Scientist: The target is a bacterial transcription factor of the ArsR/SmtB metalloregulator family. Its site spans helices and adjoining loops, and the binder is a nanobody.

Target sequence: MIKQPRSDVGEEILLAAMANPRRLAILRVLRDGEISAGELGRKVTLSQSAASQHLSKLREAGLVDTRRDKQIVYYSFISPKAKEILRVLDDY

Starting nanobody: EVQLVESGGGLVQPGRSLTLSCAASGFSVRLANLGWYRQAPGKQRELVAAIDDDNKDYADSVKGRFTISRDNAKNSIYLQMNSLRPEDTALYYCAAFPLIRVKQYWGQGTQVTVSS

How do they meet?

Colleague: All structures and outcomes here are computed, with no experiment behind them. With each chain numbered sequentially, binder Ala32 and Asn33 in CDR1, and Asp52 and Asp53 in CDR2, gather around target Arg22. CDR2 also reaches target Ser47, while CDR3 covers target Pro21, Ala25, Arg28 and Val44.

Scientist: What happens with D57N, A96E and L99E?

Colleague: The modelled interface deteriorates sharply. Binder Asp57 originally hydrogen-bonds to target Ser47, Ala96 grazes target Thr45, and Leu99 rests against target Pro21 and Arg22. The mutant has no reliable pose, perhaps because two new charges in CDR3 are costly to bury.

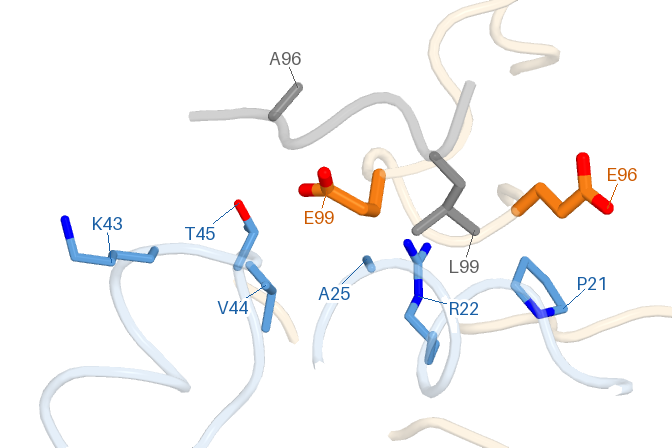
L99E and A96E near target Pro21, Arg22 and Thr45, with old side chains gray, new ones orange and target residues blue. Throughout, dashed lines are the polar contacts of just the one model drawn; the text goes by what most predictions agree on, which may be fewer bonds.

Scientist: And K56P, D57T and V102L?

Colleague: The modelled interface improves, and this becomes the parent sequence. Binder Thr57 keeps the hydrogen bond to target Ser47, while Pro56 makes no lasting contact. The longer Leu102 touches target Ala25 as well as Arg28, though binder Phe97 loses Ala25. Leucine's reach may help, but its effect is not isolated.

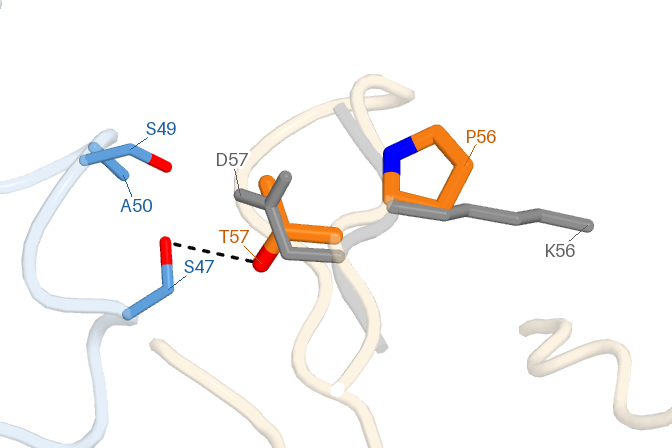
D57T and K56P near target Ser47, Ser49 and Ala50.

Scientist: What about N33G, A95D and L102V?

Colleague: They are computed to be strongly unfavorable, and the nanobody cannot be placed with confidence. Binder Asn33 normally hydrogen-bonds to target Arg22 and the Val44 backbone, using an amide that glycine lacks. Adding charge beside target Thr45 and shortening binder Leu102 may also contribute.

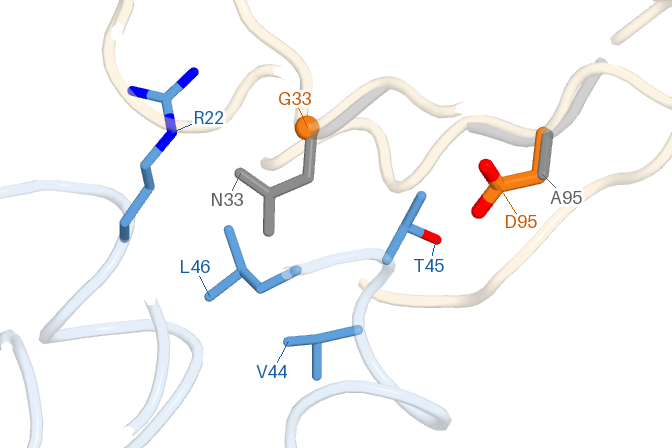
N33G and A95D overlaid on the parent's pose, near target Arg22, Val44 and Thr45.

Scientist: How does A95E with F97S fare?

Colleague: The modelled interface deteriorates greatly, leaving no dependable pose. This CDR3 mutant removes the ring lying against target Val44 and adds an acid near target Thr45, plausibly trading nonpolar packing for poorly hydrated charge.

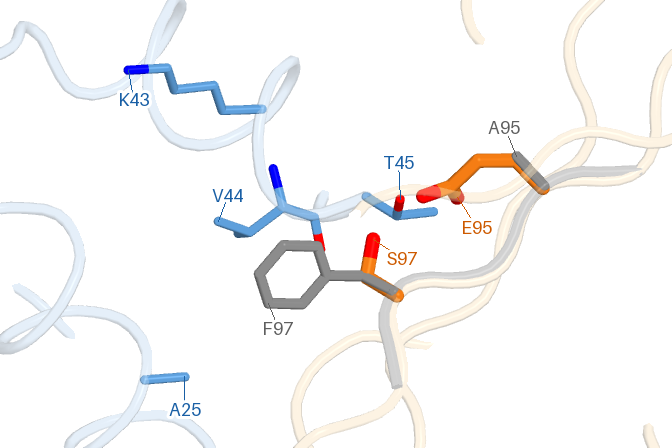
F97S and A95E overlaid on the parent's pose, near target Val44 and Thr45.

Scientist: And N33H, G35E and L99F?

Colleague: This mutant is computed to be highly unfavorable. All three residues grow, at positions that meet target Pro21, Arg22 or Thr45 in the parent sequence. Crowding is possible, but the new contacts are too uncertain to tell.

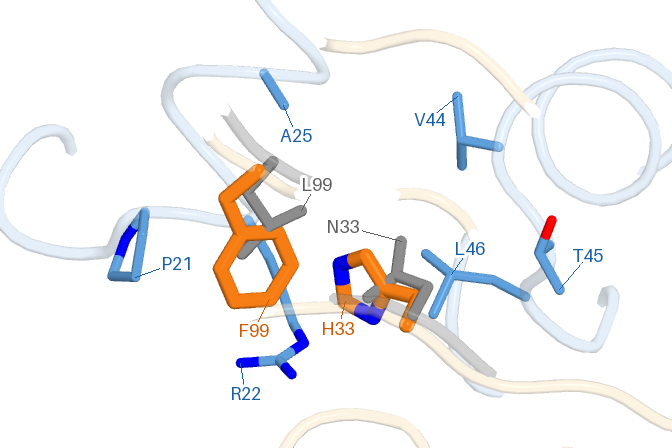
N33H and L99F overlaid on the parent's pose, near target Pro21, Arg22 and Val44.

Scientist: What do T57H, F97V and L99D do?

Colleague: The modelled interface deteriorates severely, with no settled placement. The binder gives up the threonine bonded to target Ser47, the ring against target Val44 and the leucine over target Pro21. Any of these losses could matter.

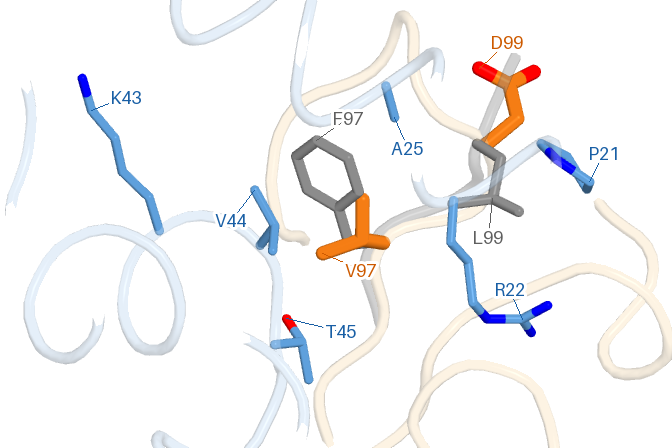
F97V and L99D overlaid on the parent's pose, near target Pro21, Arg22 and Val44.

Scientist: How about A96S, L99E and Q104Y in CDR3?

Colleague: Together they are computed to be very unfavorable, and the pose is uncertain. In the parent sequence, Gln104 hydrogen-bonds to target Thr45 and the Arg42 backbone, a geometry tyrosine probably cannot copy. Glutamate also seems ill suited to covering target Pro21.

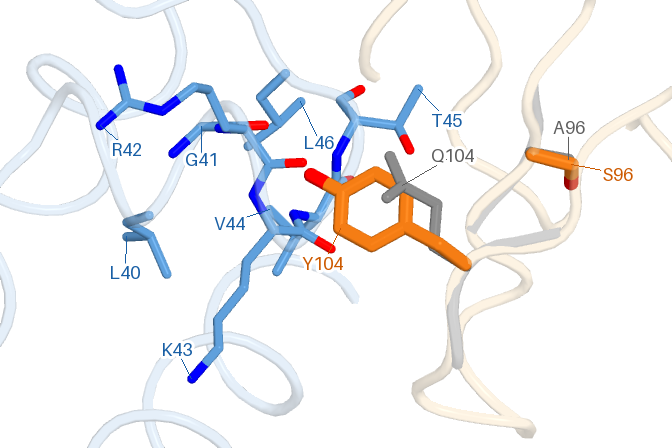
Q104Y and A96S overlaid on the parent's pose, near target Arg42 and Thr45.

Scientist: And D53G with L102V?

Colleague: The modelled interface deteriorates. Binder Gly53 cannot keep the salt bridge to target Arg22, and Val102 retains target Arg28 but loses Ala25. Binder Asp52 swaps its packing against Arg22 for a salt bridge, apparently without making up the difference.

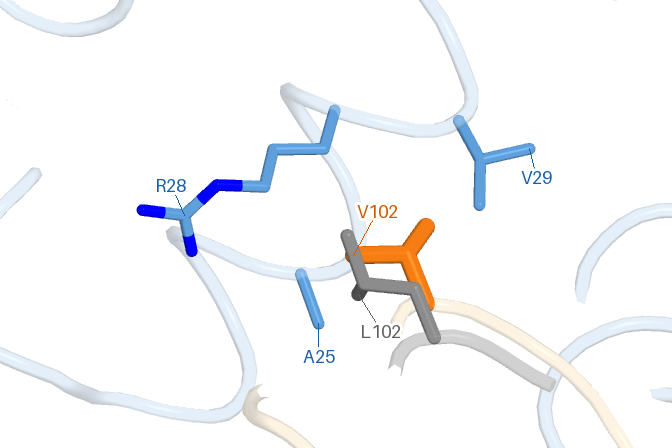
L102V near target Ala25, Arg28 and Val29.

Scientist: What comes of L34S and I100Y?

Colleague: The pair is computed to be favorable and joins the parent sequence. Binder Ser34 only brushes target Thr45, as leucine does, while Tyr100 gains a light touch on target Pro21. Binder Asp53 now also packs against target Arg22, and binder Leu99 against target Ala25, so the benefit may be indirect, through how the loops sit.

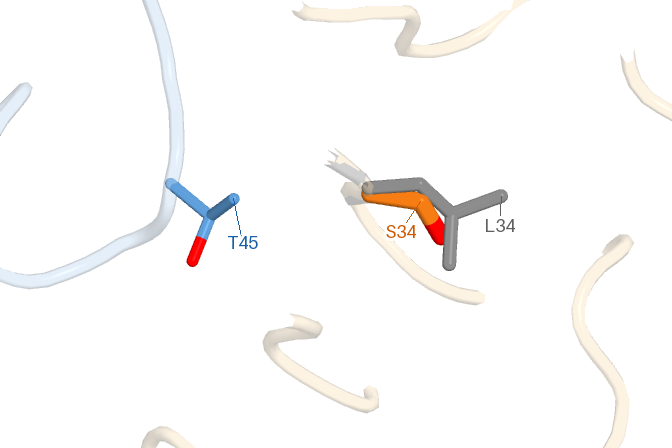
L34S near target Thr45.

Scientist: And A32S with P98D?

Colleague: The modelled interface improves, so both are carried forward. Binder Ser32 keeps alanine's backbone hydrogen bond to target Arg22, and position 98 in CDR3 has no persistent contact before or after. The contacts do not explain this gain.

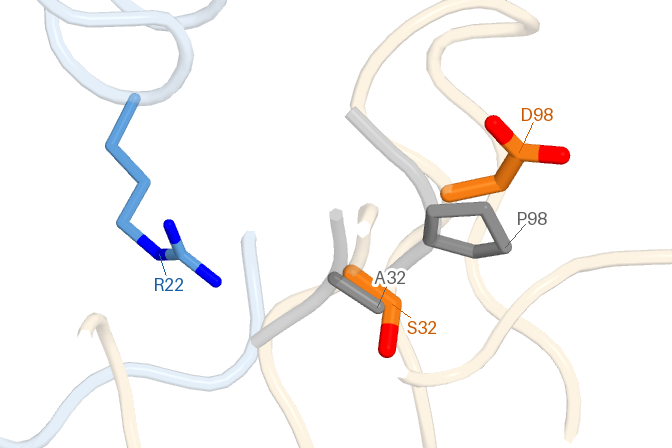
A32S and P98D, shown with target Arg22.

Scientist: What about S34L and D52W?

Colleague: That combination is computed to be unfavorable. Binder Trp52 spreads onto target Ala50 and His54 but loses the hydrogen bond that Asp52 now makes to His54, and binder Asp53 loses its packing against target Arg22. Position 34 still skims target Thr45. Broader contact may not repay a lost polar bond, though restoring leucine could share the blame.

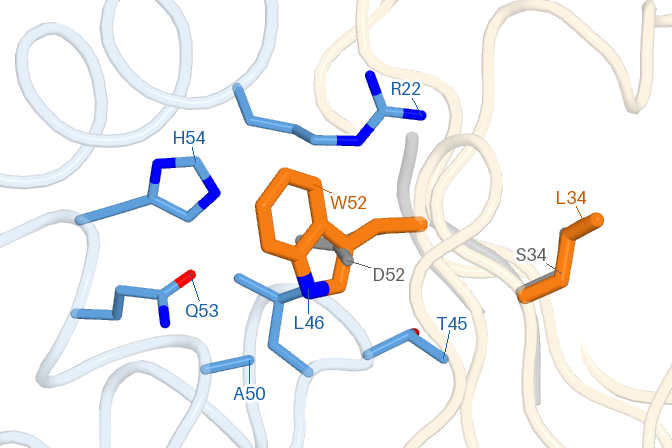
D52W and S34L near target Arg22, Thr45, Ala50 and His54.

Scientist: How do S34H and A96Y fare?

Colleague: The modelled interface deteriorates markedly. Both positions touch target Thr45 only lightly, before and after, so the contacts offer no explanation. The rings might strain the nanobody's own packing.

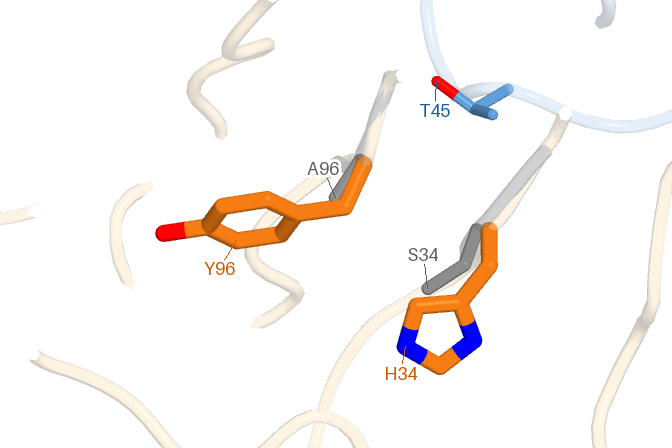
S34H and A96Y near target Thr45.

Scientist: And S32G, S34L and G35D in CDR1?

Colleague: They are computed to be strongly unfavorable, without a trustworthy pose. Glycine may loosen the binder backbone that bonds to target Arg22, while the other replacements add bulk and charge close to target Thr45.

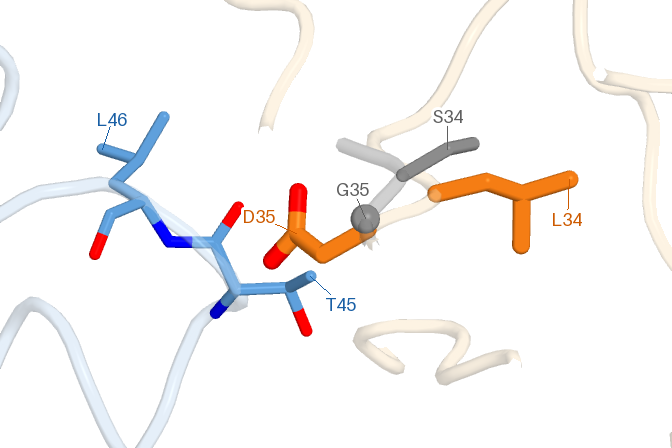
G35D and S34L overlaid on the parent's pose, near target Thr45 and Leu46.

Scientist: What follows from S32I, F97M and Q104Y?

Colleague: The modelled interface deteriorates greatly, and no clear placement emerges. Methionine stays nonpolar but lacks the flat ring that meets target Val44. The binder also loses glutamine's hydrogen-bonding amide and gains bulk near target Arg22, so the cause remains open.

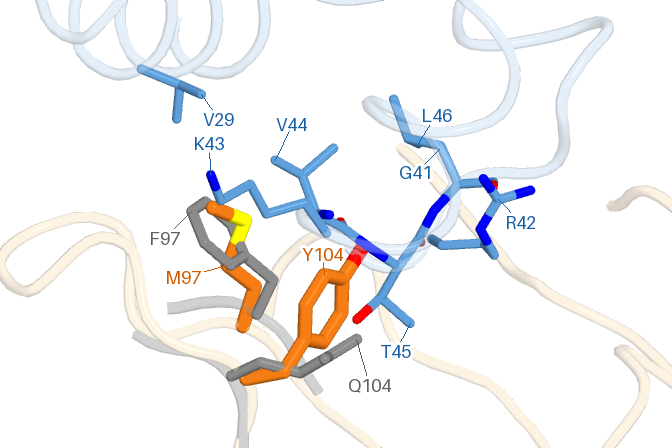
F97M and Q104Y overlaid on the parent's pose, near target Arg42, Val44 and Thr45.

Scientist: And S32L with N33H?

Colleague: This mutant is computed to be very unfavorable. Binder His33 preserves asparagine's hydrogen bonds and adds packing against target Val44, and binder Asp52 gains a salt bridge to target Arg22. However, Leu32 loses the backbone hydrogen bond to that arginine, which may outweigh those gains.

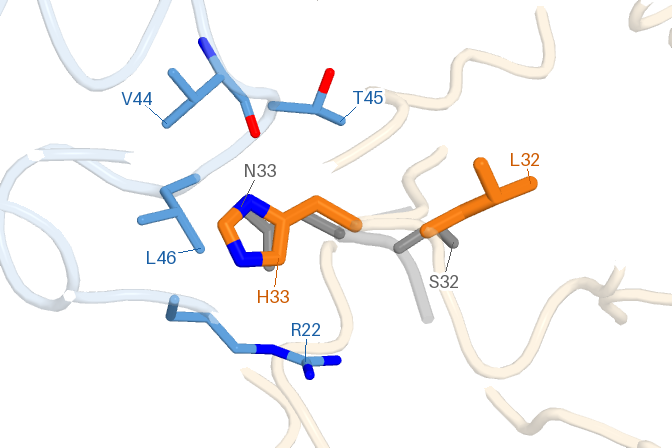
N33H and S32L near target Arg22, Val44, Thr45 and Leu46.

Scientist: What about F97Q and L102I?

Colleague: The modelled interface deteriorates steeply, with the pose unresolved. A polar amide replaces the ring at target Val44, and isoleucine branches differently from the leucine against target Ala25 and Arg28. Both could disturb nonpolar packing.

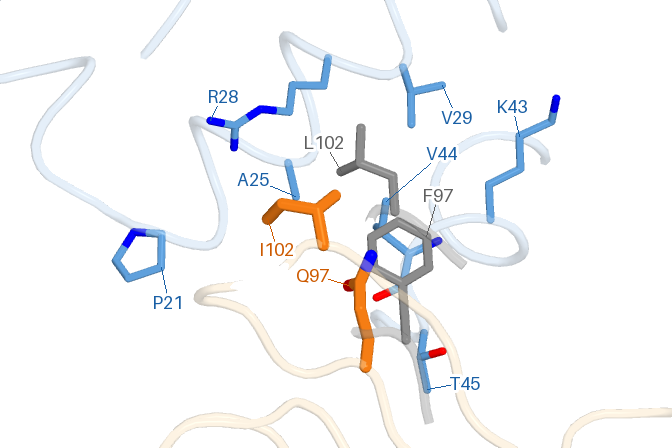
F97Q and L102I near target Ala25, Arg28 and Val44.

Scientist: How does R30E with D52E fare?

Colleague: The modelled interface is essentially unchanged in quality, so the parent sequence stays. Binder Glu52 keeps the bond to target His54 and adds a salt bridge to target Arg22, which position 30 still only grazes. Binder Arg70 no longer sits close to that like charge, but binder Asn33 and Asp53 lose packing against it. These effects may cancel.

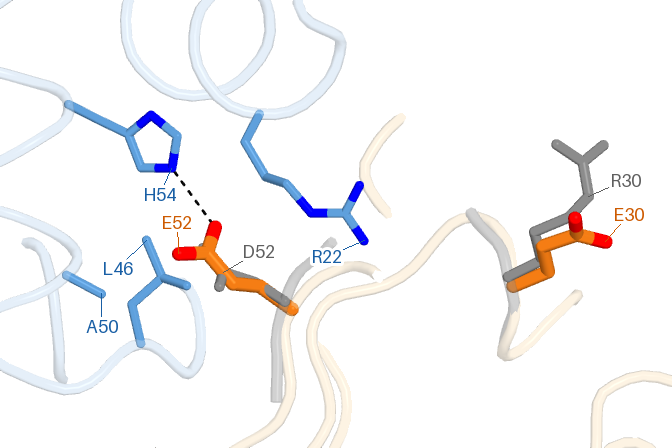
D52E and R30E near target Arg22, Leu46 and His54.

Scientist: And R30K, N33D and F97H?

Colleague: They are computed to be highly unfavorable, yielding no credible pose. Lysine conserves the charge, but aspartate's side chain cannot donate a hydrogen bond to the target Val44 backbone, and histidine is more polar than phenylalanine. Either could undermine contact around that valine.

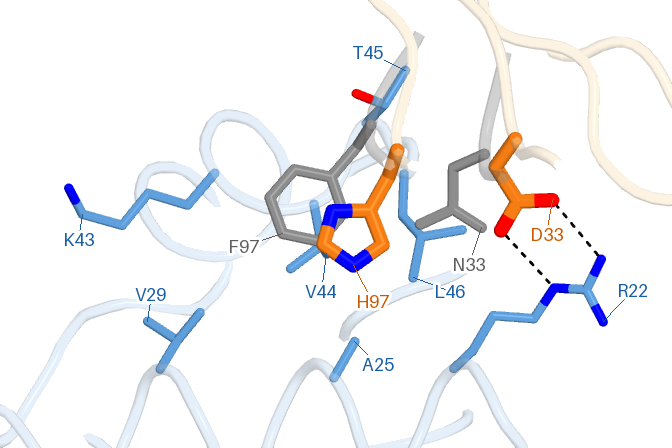
N33D and F97H overlaid on the parent's pose, near target Arg22, Val44 and Thr45.

Scientist: Which design comes out best?

Colleague: The one carrying A32S, L34S, K56P, D57T, P98D, I100Y and V102L. Its modelled interface improves greatly over the start and is predicted with confidence.

Final nanobody: EVQLVESGGGLVQPGRSLTLSCAASGFSVRLSNSGWYRQAPGKQRELVAAIDDDNPTYADSVKGRFTISRDNAKNSIYLQMNSLRPEDTALYYCAAFDLYRLKQYWGQGTQVTVSS

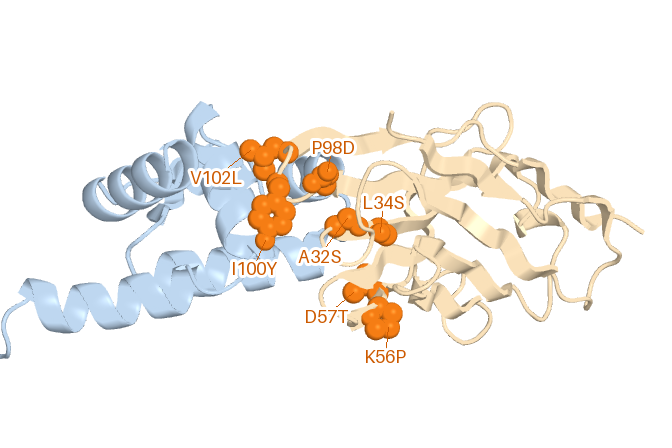
The final complex, with the target pale blue, the binder pale orange and side chains that differ from the start as orange spheres.

Scientist: What does this target want from a binder?

Colleague: The predictions favor a polar cradle for target Arg22, built from the binder's backbone at 32, an amide at 33 and an acid at 53. They also favor an acid at 52 for target His54, threonine at 57 for target Ser47, and glutamine at 104 for target Arg42 and Thr45. Binder Phe97, Leu99 and Leu102 supply nonpolar cover for target Val44, Pro21 and Ala25.

They disfavor acids or large rings at binder positions 34, 35, 95 and 96 near target Thr45, bulk at 32, and replacing Asn33, Phe97 or Leu99. Since every mutant combines replacements, each of these preferences is an inference.